# Designing a nanobody against a restriction endonuclease domain-containing protein

The target is a restriction endonuclease domain-containing protein from an unclassified Gemmatimonadota bacterium; the sequence here may be a single domain of it.

Target sequence: MAGMRWARLQEDVDCKLRRGAWYRVTHVAGLEAIVDVNRRPLAVPSYVIEIVSTPPHTWTVVPQRHGGARLAAELGPRYGVCPSCRHRARLEERARAMTCTRCKGRFDIAWDEDYLGDG

Starting nanobody (VHH): DVQLVESGGGLVQAGGSLRLSCAASGFTVNDYRVYWGRQAPGKGREWVSGISSGDGYKAYASSVKGRFTISRDNAKNTLYLQMNNLKPEDTALYYCAKEDEDTDDDDYWGQGTQVTVSS

Structure prediction before any mutation:
């Protein structure tokens, strides 16, 4: 029996999904998946997302992109995305975990993941 | 609906001070990262200062650090920018903005308030 599933971008493509954010998957059909974005369905190609069946529980470490001078100044050269509420936050350097100021959840930081590296 | 209404702009002599206000409705300013930006004639938009949700971490562009102070009043749901020691190069349309909650869509923006600094 298939349980609940979550999706995160694994390619830096031009779309509405927040880099590093996990979204509930409502349907997978062939080469597309339907994810829940603000209670609205969004179809995305399956190849651009990573789907997991275990609830996400670590901050994604996201590198900054060109043209994002505001985020770099406010959040630094890399920032965290909360696995629960998708809030973007400054990373506490040398911390193993941190608490989300929006949802109050505490999660480990995926420092070693190399999410959306220089590729 | 998210609305941001800026006020407090005007004509001021160099060396003077102004305090800008941004009245927010449709969201709670303490729950989101909010910021001030500006656009001078013939130039692109420039981020000026931001304040993080919750703990209120404040960041400033190097061109304004030490002269401008961002703050918020959660009871009035209002963001402020105190501008001291104003210079002619600070002349611009100043606007406030709210980060989108869940996606990498465009942020929500106000209409702006004009600040003109005369020599």
């Amino acid at each position: 029996m298939a349980g609940m599933r979550w999706a995160r971008l694994q390619e830096d493509v031009d779309c509405k999904l927040r880099r590093g954010a996990w979204y509930r998957v409502t349907h997978v059909a062939g080469l597309e998946a339907i994810v829940d974005v603000n209670r609205r369905p969004l179809a995305v190609p399956s190849y651009v997302i990573e789907i997991v069946s275990t609830p996400p529980h670590t901050w994604t470490v996201v590198p900054q992109r060109h043209g994002g001078a505001r985020l770099a100044a406010e959040l630094g050269p890399r920032y965290g995305v909360c696995p629960s509420c998708r809030h973007r936050a400054r990373l506490e350097e040398r911390a193993r975990a941190m608490t989300c100021t929006r949802c109050k959840g505490r999660f480990d930081i995926a420092w070693d993941e190399d999410y959306l590296g220089d590729g | 609906d998210v609305q941001l209404v800026e006020s407090g702009g005007g004509l001021v002599q160099a060396g003077g001070s102004l305090r800008l206000s941004c009245a927010a409705s449709g969201f709670t300013v303490n729950d989101y990262r909010v910021y001030w930006g500006r656009q001078a004639p013939g130039k692109g938009r420039e981020w000026v200062s931001g304040i993080s949700s919750g703990d209120g971490y404040k960041a400033y562009a190097s061109s304004v650090k030490g002269r401008f102070t961002i703050s918020r009043d959660n009871a009035k749901n209002t963001l402020y920018l105190q501008m001291n020691n104003l210079k002619p190069e600070d002349t611009a349309l100043y606007y406030c903005a709210k980060e989108d909650e869940d996606t990498d869509d465009d942020d929500y923006w106000g209409q702006g308030t004009q600040v003109t600094v005369s020599s």

Residues are numbered sequentially along each chain, without an antibody numbering scheme. All structures and binding effects described here are computed predictions, and none has been measured.

The target site is rich in positive charge. Loops supply K16, R18, R19, R90 and R102, a strand supplies R86 and R88, and a helix presents R70 alongside A73, L75 and the acidic E74.

The starting binder meets this surface with an acidic CDR3, its third binding loop, which forms salt bridges with target R18, R19, R70, R86 and R88. Binder R33 and Y35 in CDR1, W47 in the framework and A59 in CDR2 lie against the helix. Each design below is made from, and compared with, the best design so far, initially this one.

## 1. G50Y and D104I

Combining G50Y in CDR2 with D104I in CDR3 gives a predicted loss. Binder G50 only grazes target E74, whereas binder D104 forms salt bridges with target R18, R19 and R88. The variant has no reliably modelled position on the target. Tyrosine may crowd the helix, and isoleucine cannot pair with arginine's charge, but these effects cannot be separated here.

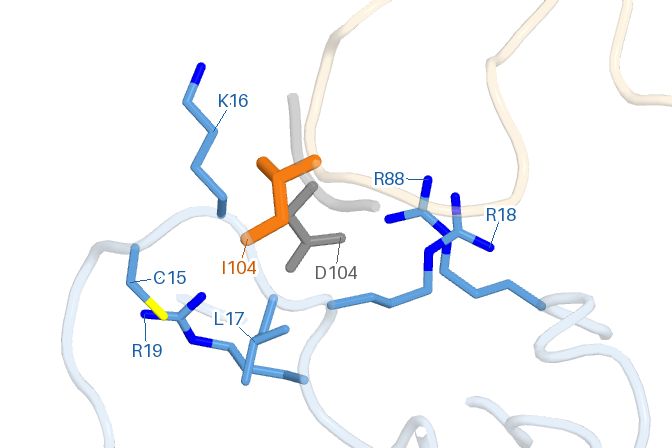
Binder D104I near target K16, R18, R19 and R88, with the old side chain in gray, the new one in orange and target residues in blue. Only one of the repeated predictions is pictured each time, with dashes for its possible hydrogen bonds; the text goes by what most predictions agree on, which may be fewer bonds.

## 2. Y32W and R33F

The CDR1 replacements Y32W and R33F come out behind in the prediction. Originally, binder Y32 rests on target R102, while binder R33 touches target L75 and forms a salt bridge with E74. The new contacts are uncertain. Phenylalanine cannot keep that salt bridge, and tryptophan needs more room than tyrosine; either could contribute.

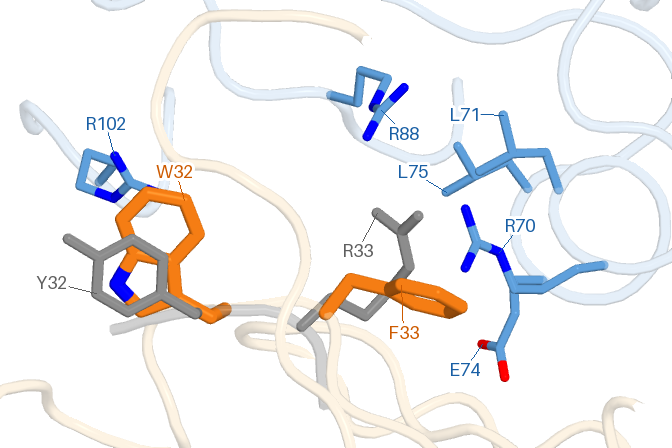
Binder Y32W and R33F with target E74, L75, R88 and R102.

## 3. E99R

E99R, in CDR3, is predicted to weaken binding. The original glutamate lies against target R88 and pairs with its charge. No dependable complex emerges for the variant, but a reasonable inference is that reversing the charge turns an attraction into a repulsion.

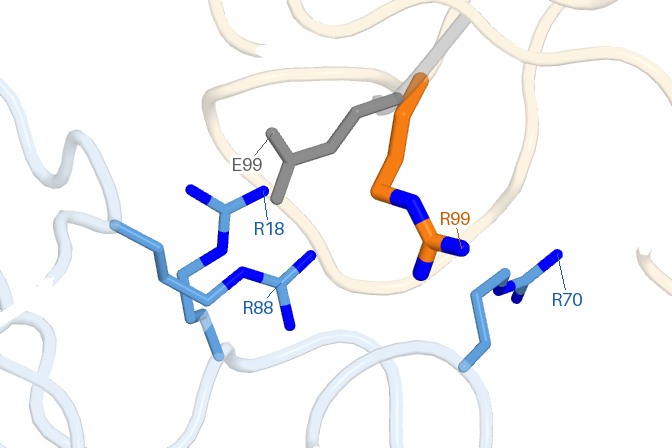
Binder E99R beside target R18, R70 and R88.

## 4. Y57L

With Y57L in CDR2, predicted affinity is lower. Binder Y57 lies against target R90, and the leucine variant cannot be placed with confidence. An aromatic ring offers arginine a broad, flat surface, which a smaller, branched side chain may fail to reproduce.

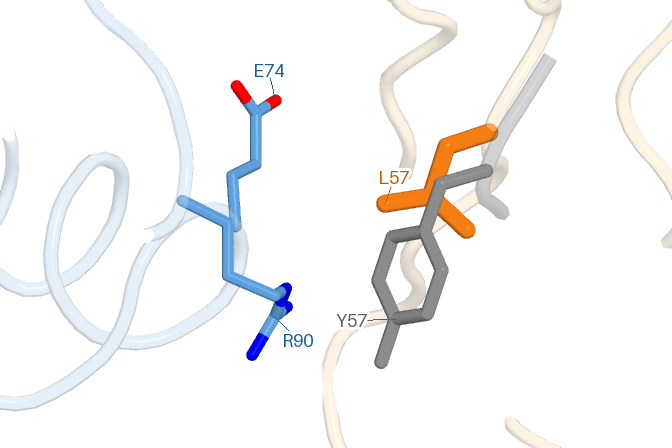
Binder Y57L with target E74 and R90.

## 5. T103P

The CDR3 replacement T103P is predicted to be damaging. Binder T103 hydrogen-bonds to target R18 through its backbone; how the variant would sit is unresolved. Proline restricts backbone angles and lacks an amide hydrogen, so it may disturb the loop shape that supports this contact.

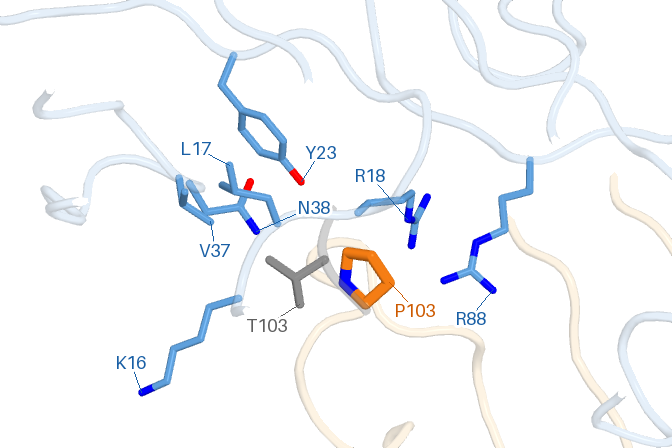
Binder T103P near target K16, R18, Y23 and N38.

## 6. R33Y and D104S

R33Y in CDR1 and D104S in CDR3 together produce a predicted loss. They remove the charges that pair binder R33 with target E74, and binder D104 with target R18, R19 and R88. Hydroxyl groups can hydrogen-bond but cannot form salt bridges. The modelled arrangement is unreliable, and neither replacement can be blamed alone.

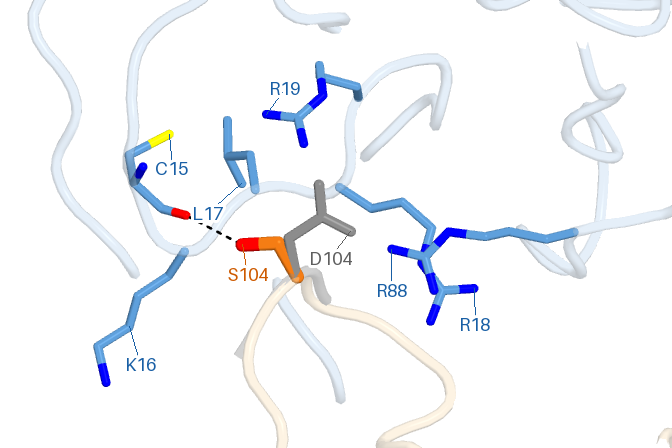
Binder D104S with target K16, R18, R19 and R88.

## 7. D104V

On its own, D104V in CDR3 is predicted to be tolerated, with binding about unchanged. The aspartate's salt bridges and its hydrogen bonds to target K16 and R19 disappear, and valine settles against target K16 and R18. Elsewhere, binder A59 gains contact with target A73, while binder E101 loses a hydrogen bond to target R102.

Lysine and arginine have long hydrocarbon stems, so nonpolar packing may offset the lost charge pairing. Losing the charge of D104 is therefore not enough to explain designs 1 and 6. The starting nanobody remains the best design so far.

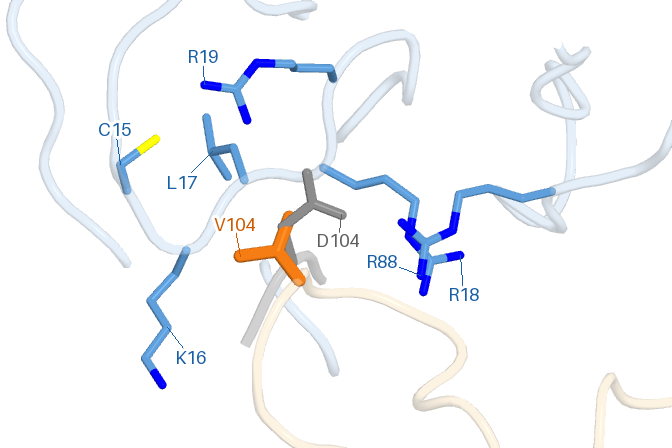
Binder D104V beside target K16, R18, R19 and R88.

## 8. E99Y

Predicted affinity falls with E99Y in CDR3. Tyrosine cannot maintain the glutamate's salt bridge with target R88, and the variant finds no convincing binding arrangement. Since both a positive and a neutral replacement fare poorly, this position probably benefits from negative charge, although both are also bulkier than glutamate.

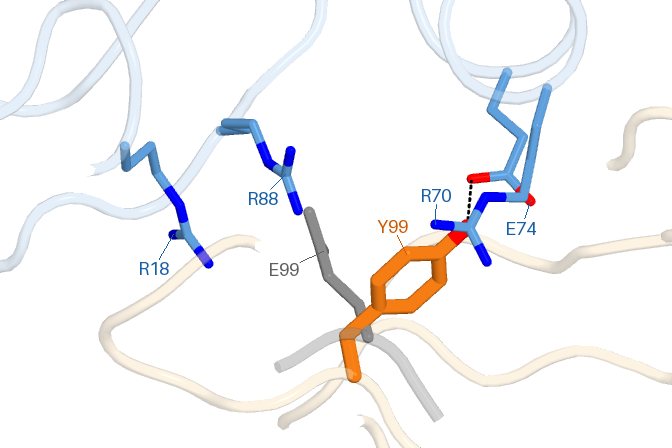
Binder E99Y among target R18, R70, E74 and R88.

## 9. Y57M and D104T

A design carrying Y57M in CDR2 and D104T in CDR3 comes out behind in the prediction. It gives up the ring against target R90 and the acid facing target R18, R19 and R88, and its own contacts cannot be trusted. Threonine resembles the tolerated valine in shape, while design 4 also lost the ring and fell behind. Suspicion thus leans toward Y57M, though it is not tested alone.

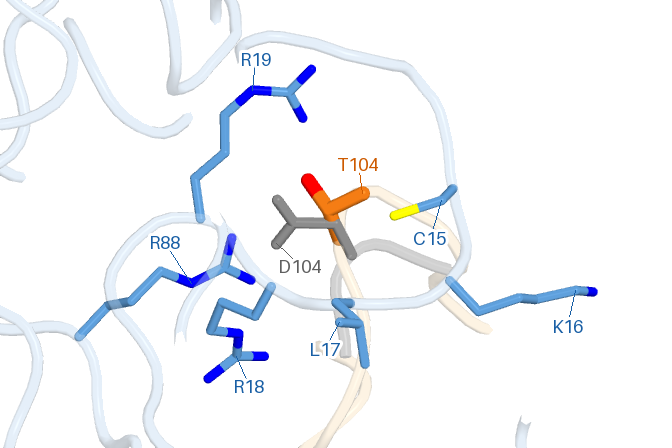
Binder D104T near target K16, R18, R19 and R88.

## 10. Y35R

Y35R, in CDR1, gives a large predicted gain. The tyrosine leans on target R70; arginine keeps that contact and also reaches target E74, forming a salt bridge. In addition, binder R33 and D102 gain hydrogen bonds to the backbones of target R88 and N38, respectively, and binder A59 touches target A73.

The new arginine sits close to the like charges of target R70 and R88, but pairing with E74 apparently outweighs that cost. Even a mostly basic site can favor a well-placed positive charge. Y35R is carried forward in the best design so far.

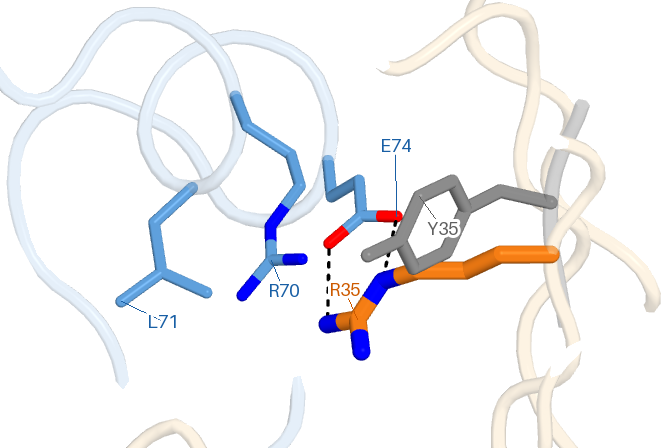
Binder Y35R with target R70, L71 and E74.

## 11. K58T

K58T in CDR2 leaves predicted affinity about the same. Neither lysine nor threonine makes a lasting contact with the target, which probably explains the indifference. The hydrogen bond from binder R33 to the backbone of target R88 disappears without evident cost. The replacement is not kept.

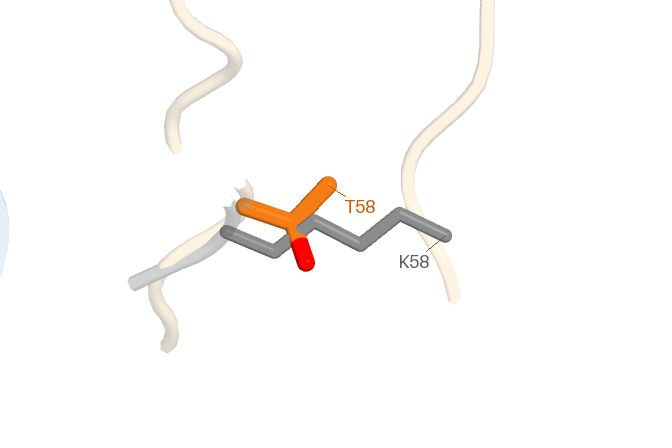
Binder K58T, with no target residue near enough to be drawn.

## 12. D102S

The CDR3 replacement D102S is predicted to be roughly neutral. Serine loses the salt bridge with target R86 but still touches that residue, keeps the backbone hydrogen bond to target Y23, and hydrogen-bonds to target N38. Meanwhile, target K16 switches its salt bridge from binder D106 to D105. A small polar side chain seems sufficient here, but without a gain, D102 stays.

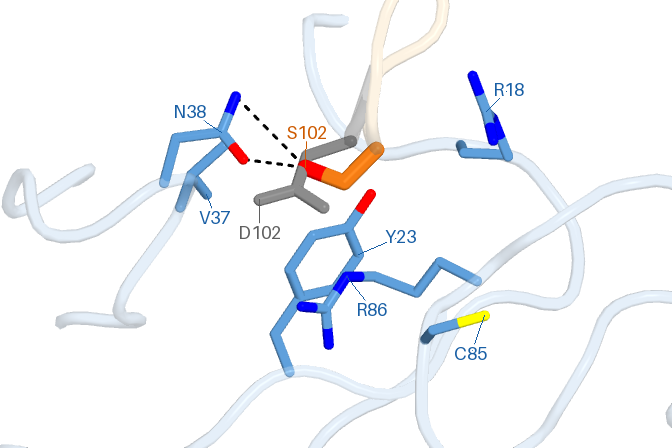
Binder D102S near target Y23, N38 and R86.

## 13. D31S and R33S

Together, D31S and R33S in CDR1 are predicted to weaken binding. Binder position 31 only brushes target R102, before and after. Binder R33 reaches target E74, L75 and the backbone of R88, whereas S33 makes no persistent contact. Salt bridges from binder D106 to target K16 and from binder D107 to target R70 also vanish. Shortening residue 33 is the likelier cause, though the pair does not isolate it.

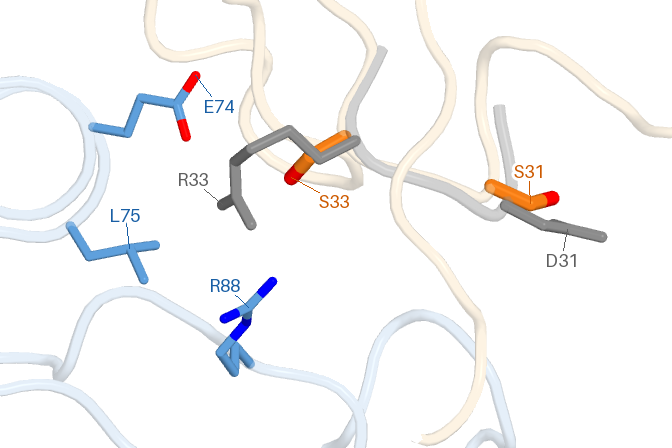
Binder D31S and R33S with target E74, L75 and R88.

## 14. V34T and D100Q

V34T in CDR1 with D100Q in CDR3 is predicted to be advantageous. Binder position 34 has no stable target contact in either form, and position 100 keeps its backbone hydrogen bond to target R18. Nearby, binder D105 takes over from D106 in pairing with target K16, and binder D102 stops packing against target N38.

These contacts do not explain the gain, and neither replacement can take sole credit. Both join Y35R in the best design so far.

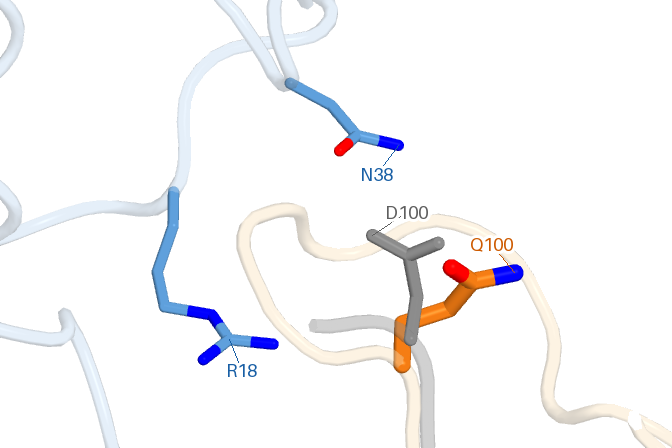
Binder D100Q beside target R18 and N38.

## 15. V29F and D105G

The combination of V29F in CDR1 and D105G in CDR3 comes out ahead in the prediction. Binder position 29 has no consistent target contact before or after, and glycine gives up the salt bridge with target K16. Binder D31 now packs against target R102, and binder D104 hydrogen-bonds to the backbone of target R19, while binder S53 loses its hydrogen bonds to target H87 and T101.

A larger hydrophobic residue and a flexible glycine might let the loops settle differently, but their separate effects are unknown. Both are carried forward.

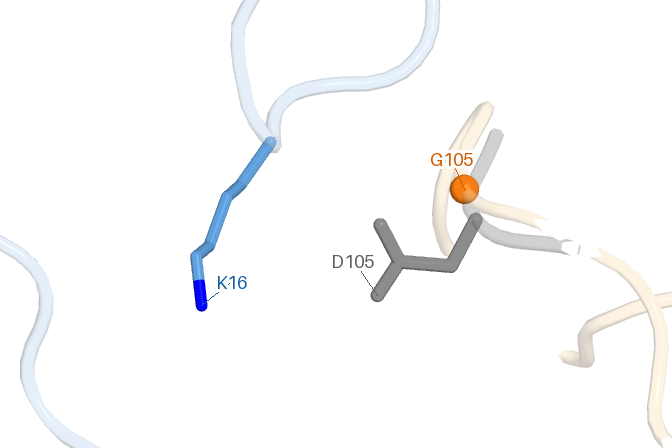
Binder D105G with target K16.

## 16. R33W and R35Q

R33W and R35Q, both in CDR1, bring a large predicted loss. Beforehand, binder R33 touches target L75, while binder R35 lies against target R70 and pairs with E74. The variant has no well-defined placement. Neutral glutamine cannot preserve the salt bridge gained in design 10, a plausible cause, and the rigid bulk of tryptophan may add to the damage.

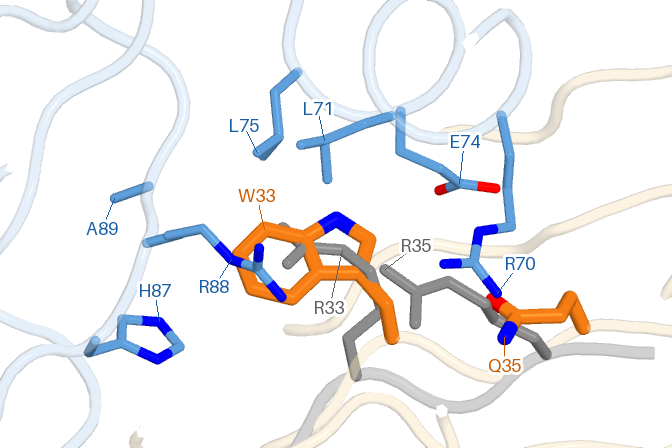
Binder R33W and R35Q near target R70, E74, L75 and R88.

## 17. R35Y and Q100D

With R35Y in CDR1 and Q100D in CDR3, both returns to starting residues, predicted affinity is much lower. Binder Y35 still touches target R70 but no longer engages E74, while position 100 keeps its backbone bond to target R18. Hydrogen bonds from binder W47 to target E74 and from binder D104 to target R19 are lost.

Salt bridges appear from binder R33 to target E74 and from binder E99 to target R70, but evidently do not compensate. Design 10 points to R35Y as the main cause, although Q100D may contribute.

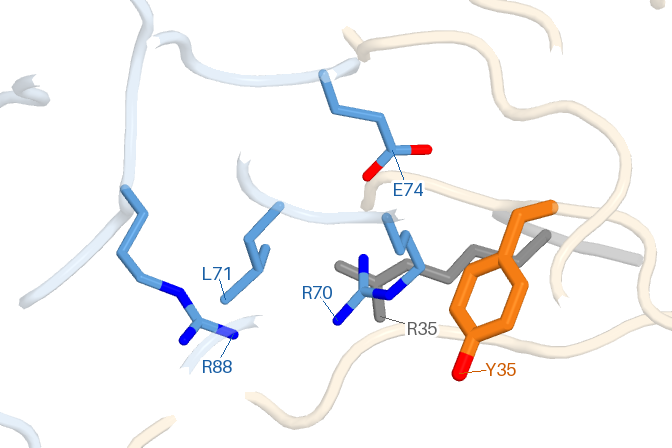
Binder R35Y with target R70, L71, E74 and R88.

## 18. D102R and D104A

The CDR3 pair D102R and D104A is predicted to be severely damaging. Binder D102 normally pairs with target R86, and binder D104 with target R18, R19 and R88. No trustworthy complex is obtained for the variant. Each acid could be replaced singly by a neutral residue in earlier designs, so the trouble may lie in losing both at once, or in pushing a long, positive side chain toward target R86.

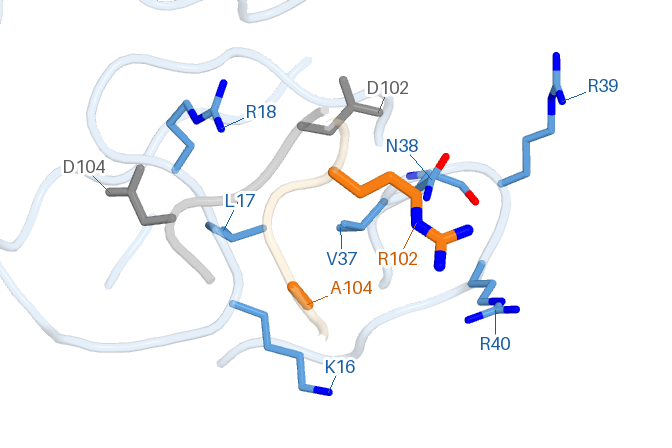
Binder D102R and D104A, laid onto the earlier design's pose, near target K16, R18, V37 and N38.

## The best design and what the target favors

The best design overall is design 15, which carries V29F, V34T, Y35R, D100Q and D105G. It comes out far ahead of the starting nanobody in the prediction, and its interface is modelled with confidence.

Final sequence: DVQLVESGGGLVQAGGSLRLSCAASGFTFNDYRTRWGRQAPGKGREWVSGISSGDGYKAYASSVKGRFTISRDNAKNTLYLQMNNLKPEDTALYYCAKEQEDTDGDDYWGQGTQVTVSS

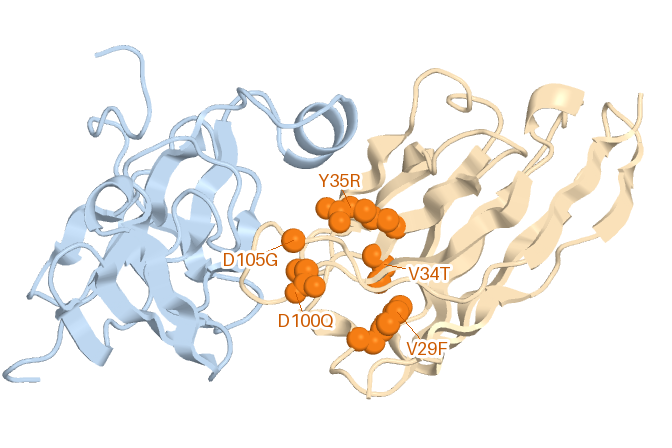
The whole final complex, with the target in pale blue, the binder in pale orange and side chains that differ from the start as orange spheres.

At the target helix, the predictions most clearly favor arginine at binder position 35, paired with target E74. Binder W47 and A59 pack alongside it, though neither is varied. Keeping binder R33 against target L75 also looks preferable, with the caution that it is only ever replaced together with another residue.

Across the basic surface, the predictions favor glutamate at binder position 99 for target R88 and an aromatic tyrosine at 57 for target R90. Binder positions 100 to 103 hold target R18, Y23 and R102 through backbone hydrogen bonds, so loop shape probably matters. Aspartates suit binder positions 102 and 104, although serine at 102 or valine at 104 is tolerated singly. V34T with D100Q, and V29F with D105G, are favored as pairs, perhaps for indirect reasons.

In the binder, the predictions argue against giving up R35, E99 or the ring of Y57, placing proline at 103, or combining a positive charge at 102 with loss of the acid at 104.